Side-chain swaps in a minibinder against the flagellar protein FliS

The starting design was a 65-residue minibinder of four helices, modelled against FliS from Alphaproteobacteria. Every structure and binding outcome described here was computed, and none was measured.

Target sequence: MNKYVGKQAYRNSAVSTPRIEDAHGAITVCLDTLLHNLKILADGPDQTSELYGKITSKCLTALYILQTSLDFEKGGVISDNLFKLYEYVKYQVLATSKKEAANLDQAIEVVTEITTTWRSIS

Starting binder sequence: NEESPEEMLEAIEEAGPTEVIKAYFFGRKKPEETIEALEELLEEIEDEDPELAEALKVILKVMKQ

Structure prediction before any mutation:
């Protein structure tokens, strides 16, 4: 009788928030963090607020992890392209914080496409 | 002169998921300076963003193999 509870919990974990158990999941969390905070930046939060600094810091932290995780020997051109795309996104975040011209909508599009491709790997 | 974001994205999409995996997770040891910088970052974010900190712990584990 208690076998159903154990099996149900195991099978029902597919409907729960997945745990971060592997490197693919860890990169997914970094991408989701970046995308989430980019969308908040695009909404134009108060730049004098402490919250603004935290949102910016989360974007830059996720970008740093994503860029340092790249394997340029194995990934070659794809790793080079990903690095340049993350540099582009970083530039938009920094330009926003300096109140300079930025295209956060394109940065969001870039990260969305990377995330979609990454998740398709499952 | 420089490729646009759209062109770089197209190349990634054409390469497909197998090639994108190779871009990140070969499992090769990273330079010690990189690992040390990431461990310092982990200390900074552990209380502020526990989910990201957990992800970084997993990534560091891979980098050290």
């Amino acid at each position: 009788m208690n076998k159903y509870v154990g099996k149900q919990a195991y099978r029902n974990s597919a409907v729960s928030t997945p745990r971060i158990e592997d490197a693919h999941g860890a990169i997914t969390v970094c991408l989701d963090t970046l995308l989430h905070n980019l969308k908040i930046l695009a909404d134009g939060p108060d730049q004098t607020s402490e919250l603004y600094g935290k949102i910016t810091s989360k974007c830059l932290t996720a970008l740093y992890i994503l860029q340092t995780s790249l394997d340029f020997e194995k990934g070659g051109v794809i790793s080079d392209n990903l690095f340049k795309l993350y540099e582009y996104v970083k530039y938009q975040v920094l330009a926003t914080s300096k109140k300079e011209a930025a295209n956060l909508d394109q940065a969001i599009e870039v990260v969305t496409e990377i995330t979609t491709t990454w998740r398709s790997i499952s | 002169n420089e490729e646009s974001p759209e062109e770089m994205l197209e190349a990634i999409e054409e390469a497909g998921p197998t090639e994108v995996i190779k871009a990140y997770f070969f499992g090769r040891k990273k330079p010690e300076e990189t690992i040390e910088a990431l461990e310092e970052l982990l200390e900074e974010i552990e209380d502020e963003d526990p989910e990201l900190a957990e992800a970084l712990k997993v990534i560091l584990k891979v980098m050290k193999q």

The binder's first helix lay against target I78, L82, L85, V110 and E113, and its second reached target W118 and I121. In the following loop, binder Y24 nestled among target I27, S69, L70, L82 and W118 and hydrogen-bonded to target Y86, while binder F25 and F26 made further contacts nearby. The third helix ran along target T61, Y64, I65 and T68, and the fourth covered target A26, V29, C30 and T33. Each variant was made from the best design so far and compared with it. Swaps always refer to binder residues.

Variant 1. Y24W left predicted affinity about the same and was not kept. The tryptophan occupied the same largely nonpolar pocket as the tyrosine. It gave up the hydrogen bond to target Y86 but formed others with target S69 and the backbone of target L66. The pocket appeared to accept either aromatic ring.

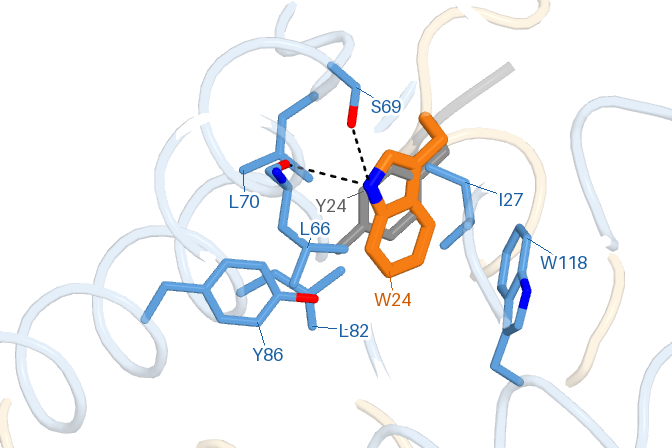
Y24W with target I27, L66, S69, L70, L82, Y86 and W118; close-ups show the old side chain in gray, the new one in orange and target residues in blue. In every panel, a dashed line is a polar contact in that particular model; the description keeps to bonds found in a majority of the models.

Variant 2. L52T, in the fourth helix, made no appreciable difference to predicted binding and was set aside. The leucine had rested on target C30, T33, T61 and I65, a patch that the shorter threonine only grazed. Filling it was apparently not essential, although new contacts between binder F25 and target S69 may have compensated.

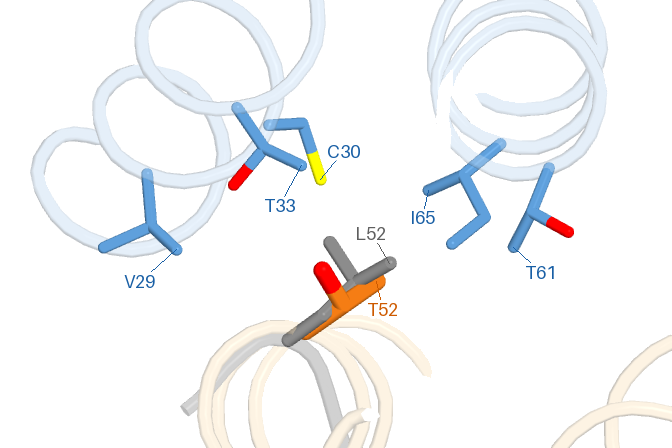
L52T beside target V29, C30, T33, T61 and I65.

Variant 3. With M8F/K22L, predicted affinity held steady, and the starting design remained the best so far. In the first helix, phenylalanine lay on target N81, K84 and L85 just as methionine had. Binder position 22 skimmed target D71, K74 and G75 whether it was lysine or leucine, so neither swap reached new surface.

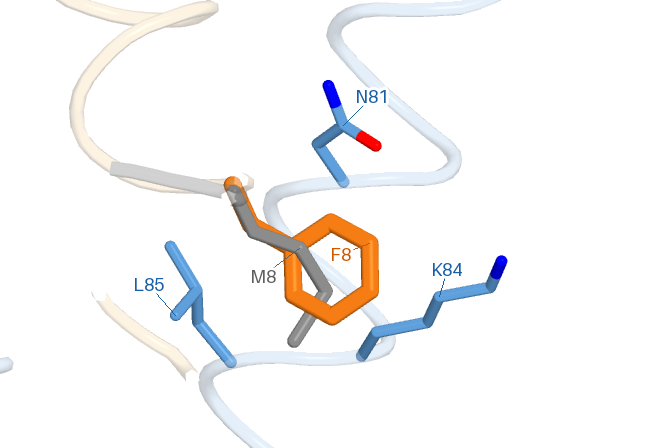
M8F against target N81, K84 and L85.

Variant 4. E13K/R28E was predicted to strengthen binding and became the best design so far. In the first helix, binder E13 had sat close to the like-charged target E113, and lysine replaced that pairing with a salt bridge. In the loop, binder R28 had hardly reached target D71. The glutamate lay against it despite their shared charge, bonded to it through the binder backbone, and also hydrogen-bonded to the backbone of target F72. Both charge relief and a better-seated loop could have helped, but their contributions were not separated.

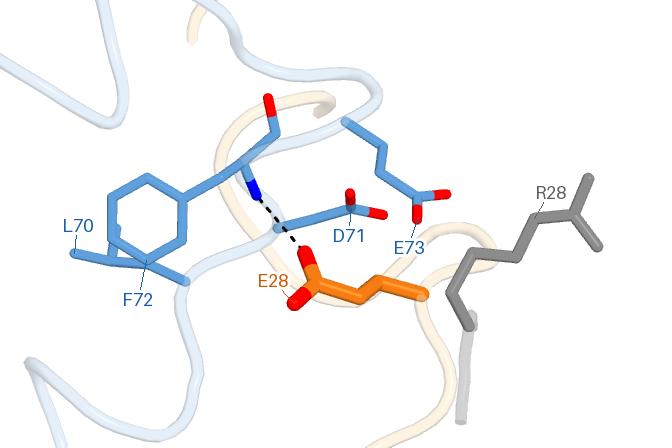
R28E alongside target L70, D71, F72 and E73.

Variant 5. I12M produced no clear change in predicted affinity and was not carried forward. In the first helix, isoleucine had contacted target I78, N81 and L82, whereas methionine pointed toward target E113, I114 and T117. The swap seemed to exchange one patch for another of similar worth.

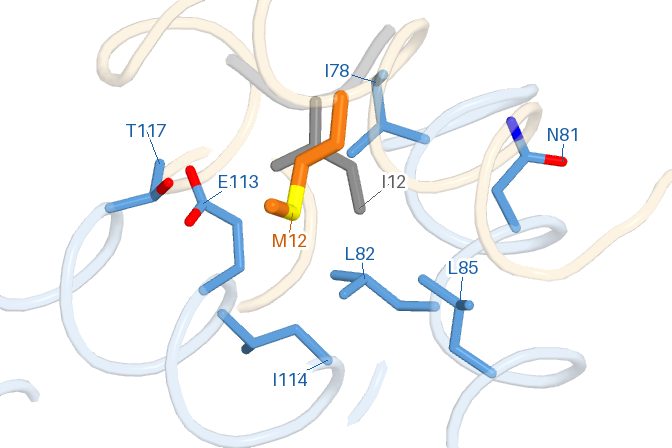
I12M among target I78, N81, L82, L85, E113, I114 and T117.

Variant 6. Predicted affinity fell with Y24D/E28D/L42M/E46Q, which was discarded. Binder D24 still touched target I27 and W118 and hydrogen-bonded to target S69, but it lost the tyrosine's contact with target L70 and its bond to target Y86. Binder D28 lost the glutamate's hydrogen bonds while lying near the acidic target D71 and E73. Positions 42 and 46 in the third helix stayed clear of the target. Putting a small, charged side chain in an aromatic ring's pocket was a plausible cost, though that swap was not tested alone.

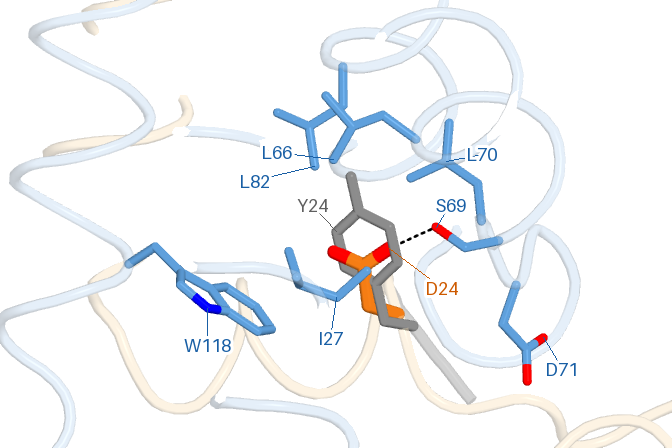
Y24D with target I27, L66, S69, L70, D71, L82 and W118.

Variant 7. E28L/E46L/L52R/K57T was predicted to weaken binding greatly and was dropped. The binder shifted on the target: its L28 lay against target T17, without the former bonds to target D71 and F72, and its R52 moved from the leucine's patch to target D32. Neither position 46 nor 57 made lasting contact. A long, charged arginine may have fitted poorly on a largely nonpolar patch, and the loop had lost its anchoring at position 28, but the shift could not be traced to one swap.

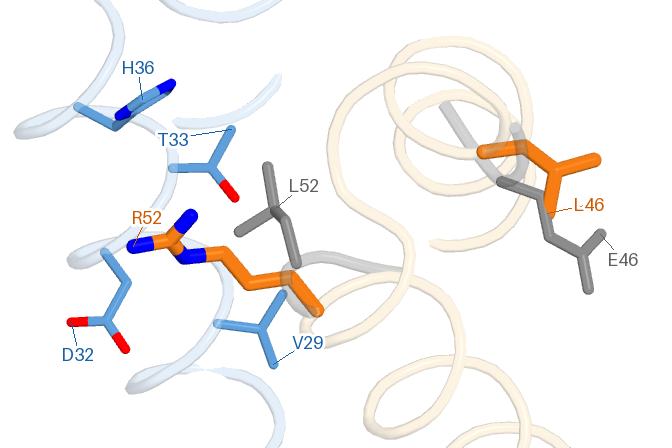
L52R and E46L, with the old binder laid onto the new pose and target V29, D32, T33 and H36 drawn.

Variant 8. E48Q left predicted binding essentially unchanged and was not adopted. At the end of the third helix, the glutamate had only brushed target K54 and K58, and the glutamine made no persistent contact. A charge so loosely engaged probably contributed little.

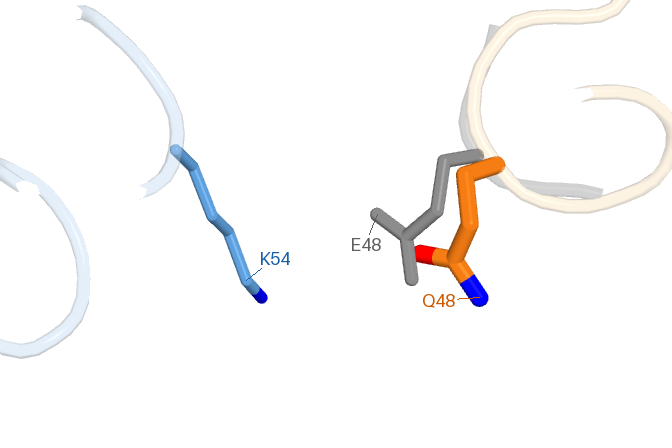
E48Q near target K54.

Variant 9. For L9V/L41I/E51Y/L52M, predicted affinity stayed level, so the best design so far stood. Binder V9 preserved the leucine's contacts with target L85, V110 and E113. Position 41 moved from target T61 and I65 to Y64, and binder Y51 only grazed target V29, on which the glutamate had rested. Binder M52 kept target C30 and T33 while exchanging I65 for V29 and A62. These surfaces seemed tolerant of different nonpolar shapes, though gains and losses could have cancelled.

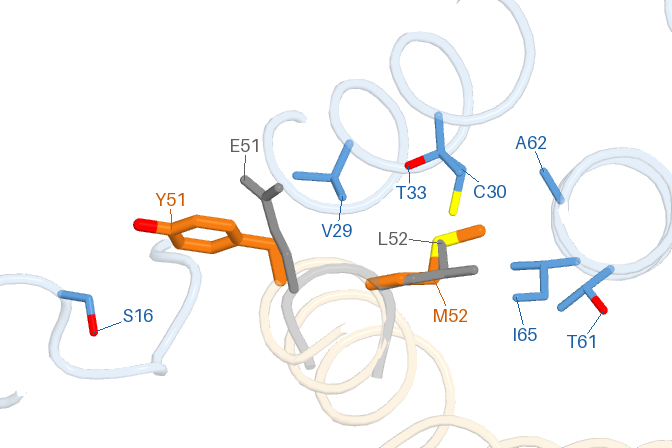
L52M and E51Y with target S16, V29, C30, T33, T61, A62 and I65.

Variant 10. E28D/E48M had little effect on predicted affinity and was not retained. Here binder D28 still lay against target D71 and hydrogen-bonded to the backbone of target F72, although its own backbone bond to D71 was gone. Binder M48 hardly met target K58. This tolerance of aspartate at position 28 pointed further toward Y24D as the likely cost in variant 6.

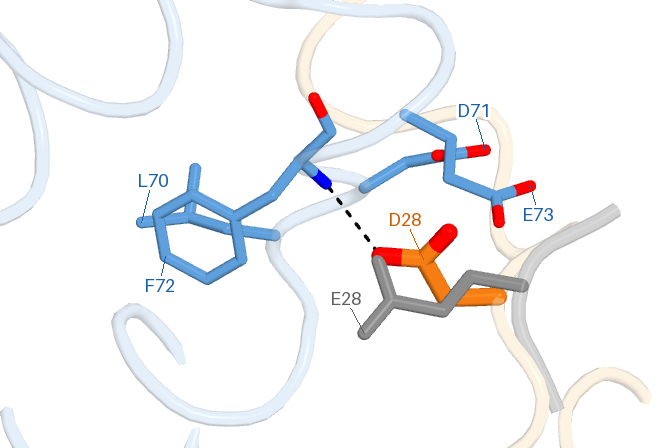
E28D beside target L70, D71, F72 and E73.

Variant 11. Predicted affinity rose with I12V/E19A/V20L/T34I, and all four swaps were carried forward. Binder V12 kept only target L82 among the isoleucine's partners, and E19A removed a charge that had skimmed the nonpolar target I78. Also in the second helix, binder L20 reached target T117 in addition to W118. In the third, binder I34 rested on target T68 as threonine had. Closer nonpolar packing around the second helix was a possible explanation, but no single swap could be credited.

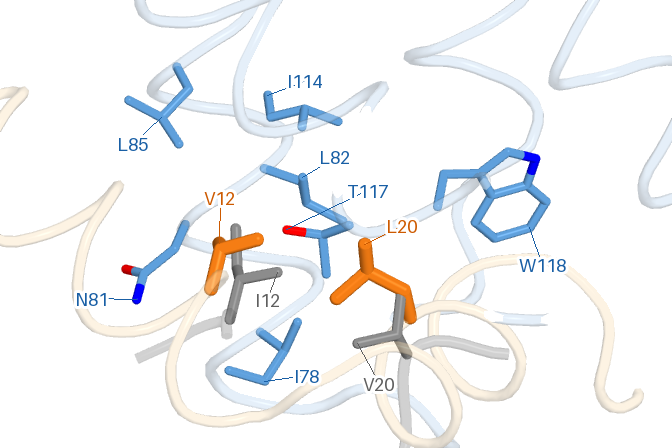
I12V and V20L among target I78, N81, L82, L85, I114, T117 and W118.

Variant 12. F25E was predicted to strengthen binding and gave the new best design so far. The phenylalanine had contacted target A23, I27 and W118, whereas the glutamate lay against target K74, close to the like-charged D71. Binder F26 took up contact with target A23, and binder Y24 gained a hydrogen bond to the backbone of target L66. The loop may have settled better with a polar residue facing the lysine, although no salt bridge was seen and the contacts only partly explained the gain.

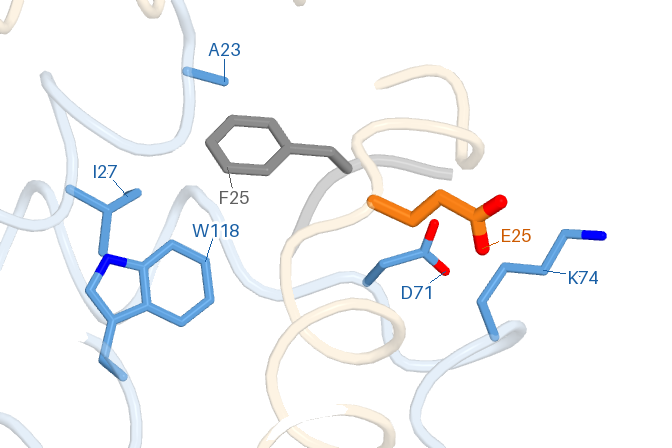
F25E with target A23, I27, D71, K74 and W118.

Variant 13. E28Q neither raised nor lowered predicted affinity appreciably, and the glutamate was kept. Glutamine preserved the hydrogen bonds to target D71 and F72 and the contact with target E73, while removing the nearby negative charge. Polar bonding along this target loop therefore seemed to matter more than whether binder position 28 was acidic.

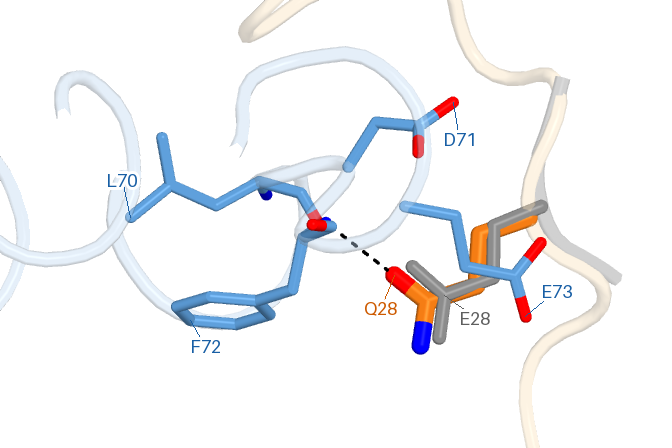
E28Q alongside target L70, D71, F72 and E73.

Variant 14. E6R/L9M/K13I/L38A lowered predicted affinity sharply and was rejected. Binder R6 gained a salt bridge to target E109, and binder M9 added that residue to the leucine's contacts. However, binder I13 could only rest against target E113, without the lysine's salt bridge, and binder A38 scarcely reached target Y64, which the leucine had covered. Binder E28 also lost its backbone bond to target D71. These losses presumably outweighed the new charge pair, though their shares were unresolved.

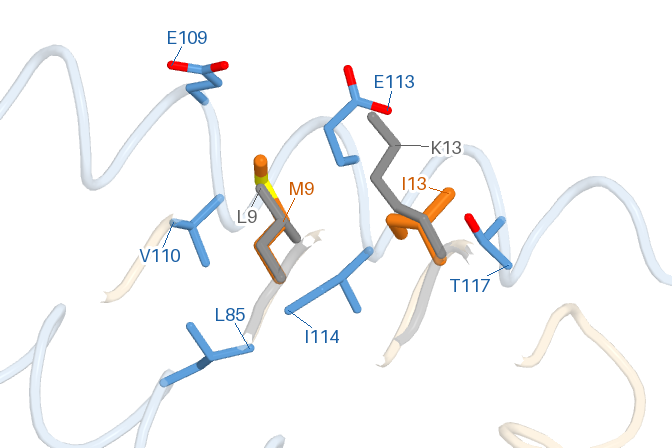
L9M and K13I with target L85, E109, V110, E113, I114 and T117.

Variant 15. A large fall in predicted affinity followed E3V/A19L/E25G/E28I, which was not kept. Binder V3, near the chain's start, had no lasting contact, and binder L19 lost the alanine's contact with target I78. Binder G25 gave up target K74 for a backbone bond to target S69. Binder I28 only brushed target D71, without the glutamate's hydrogen bonds. Stripping both polar side chains from the loop probably loosened its hold, but the other swaps may have contributed.

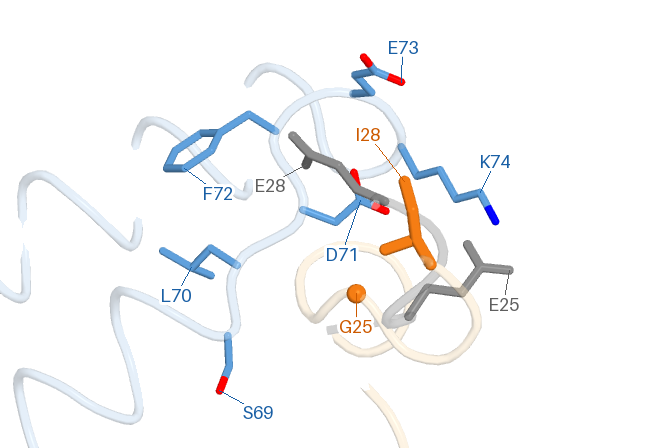
E28I and E25G beside target S69, L70, D71, F72, E73 and K74.

Variant 16. G27Q left predicted affinity much as it was and was not taken up. The loop's backbone hydrogen bond to target D71 survived, and the new side chain touched target K74. Because this bond used the binder's main chain, it apparently did not require glycine.

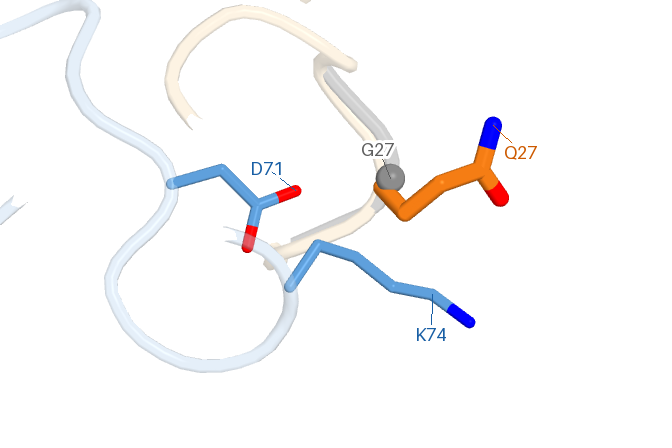
G27Q near target D71 and K74.

Variant 17. E25R was predicted to weaken binding, so the glutamate stayed. Arginine still lay against target K74, now placing positive charge beside positive charge, and binder E28 lost contact with target E73. Although the like-charge pairing with target D71 was gone, the result suggested that K74 mattered more here, consistent with glutamate outperforming both phenylalanine and arginine.

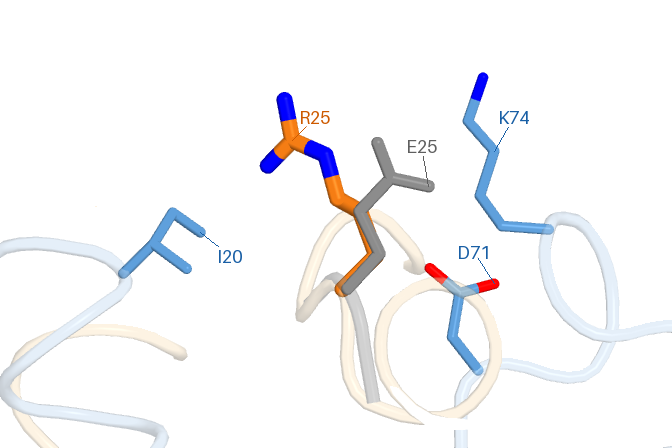
E25R with target I20, D71 and K74.

Variant 18. With I45N, predicted binding was about the same, and the swap was not kept. In the third helix, isoleucine had rested on target T61, which asparagine barely reached. Binder E48 gained a salt bridge to target K54, while binder E28 lost its backbone bond to target D71. The contact at position 45 was either minor or offset by changes elsewhere.

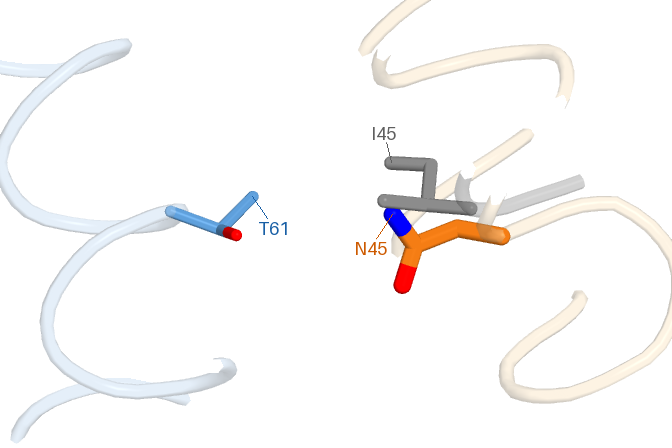
I45N beside target T61.

The best design overall was variant 12, carrying I12V/E13K/E19A/V20L/F25E/R28E/T34I. Its interface was modelled with confidence, and its predicted binding was far stronger than that of the starting design.

Final binder sequence: NEESPEEMLEAVKEAGPTALIKAYEFGEKKPEEIIEALEELLEEIEDEDPELAEALKVILKVMKQ

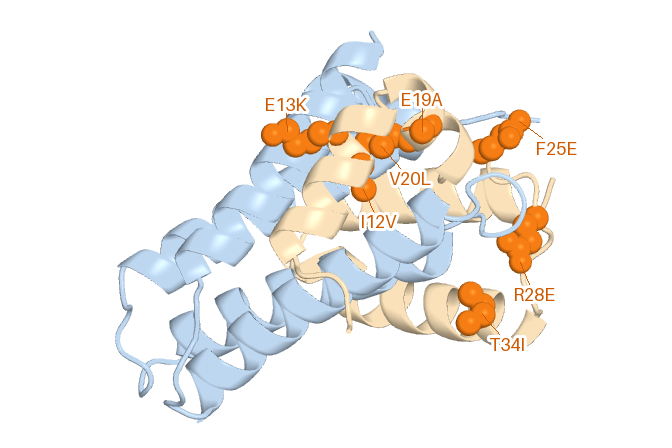
The final complex, with the target in pale blue, the binder in pale orange and side chains that differ from the start as orange spheres.

Taken together, the predictions favored a binder whose loop gripped the target from L66 to K74, flanked by mostly nonpolar helical faces. They favored an aromatic residue, tyrosine or tryptophan, at binder position 24, in the pocket formed by target I27, L70, Y86 and W118. Position 25 did best with glutamate beside target K74, the only gain traced to a single swap. Position 28 accepted glutamate, glutamine or aspartate, each able to hydrogen-bond to the backbone of target F72.

On the helices, the favored design placed lysine at binder position 13 opposite target E113, leucine at 20 against target T117 and W118, and leucine at 38 on target Y64, though none was tested in isolation. Nonpolar residues at binder positions 8, 9 and 12 covered target L82 and L85 with some freedom of shape. Positions 45, 48 and 52 tolerated neutral polar residues.

The predictions argued most directly against arginine at binder position 25. Aspartate at 24, nonpolar residues at 13 or 28, alanine at 38 and arginine at 52 also appeared worth avoiding, with the caution that each occurred only alongside other swaps in variants predicted to bind more weakly.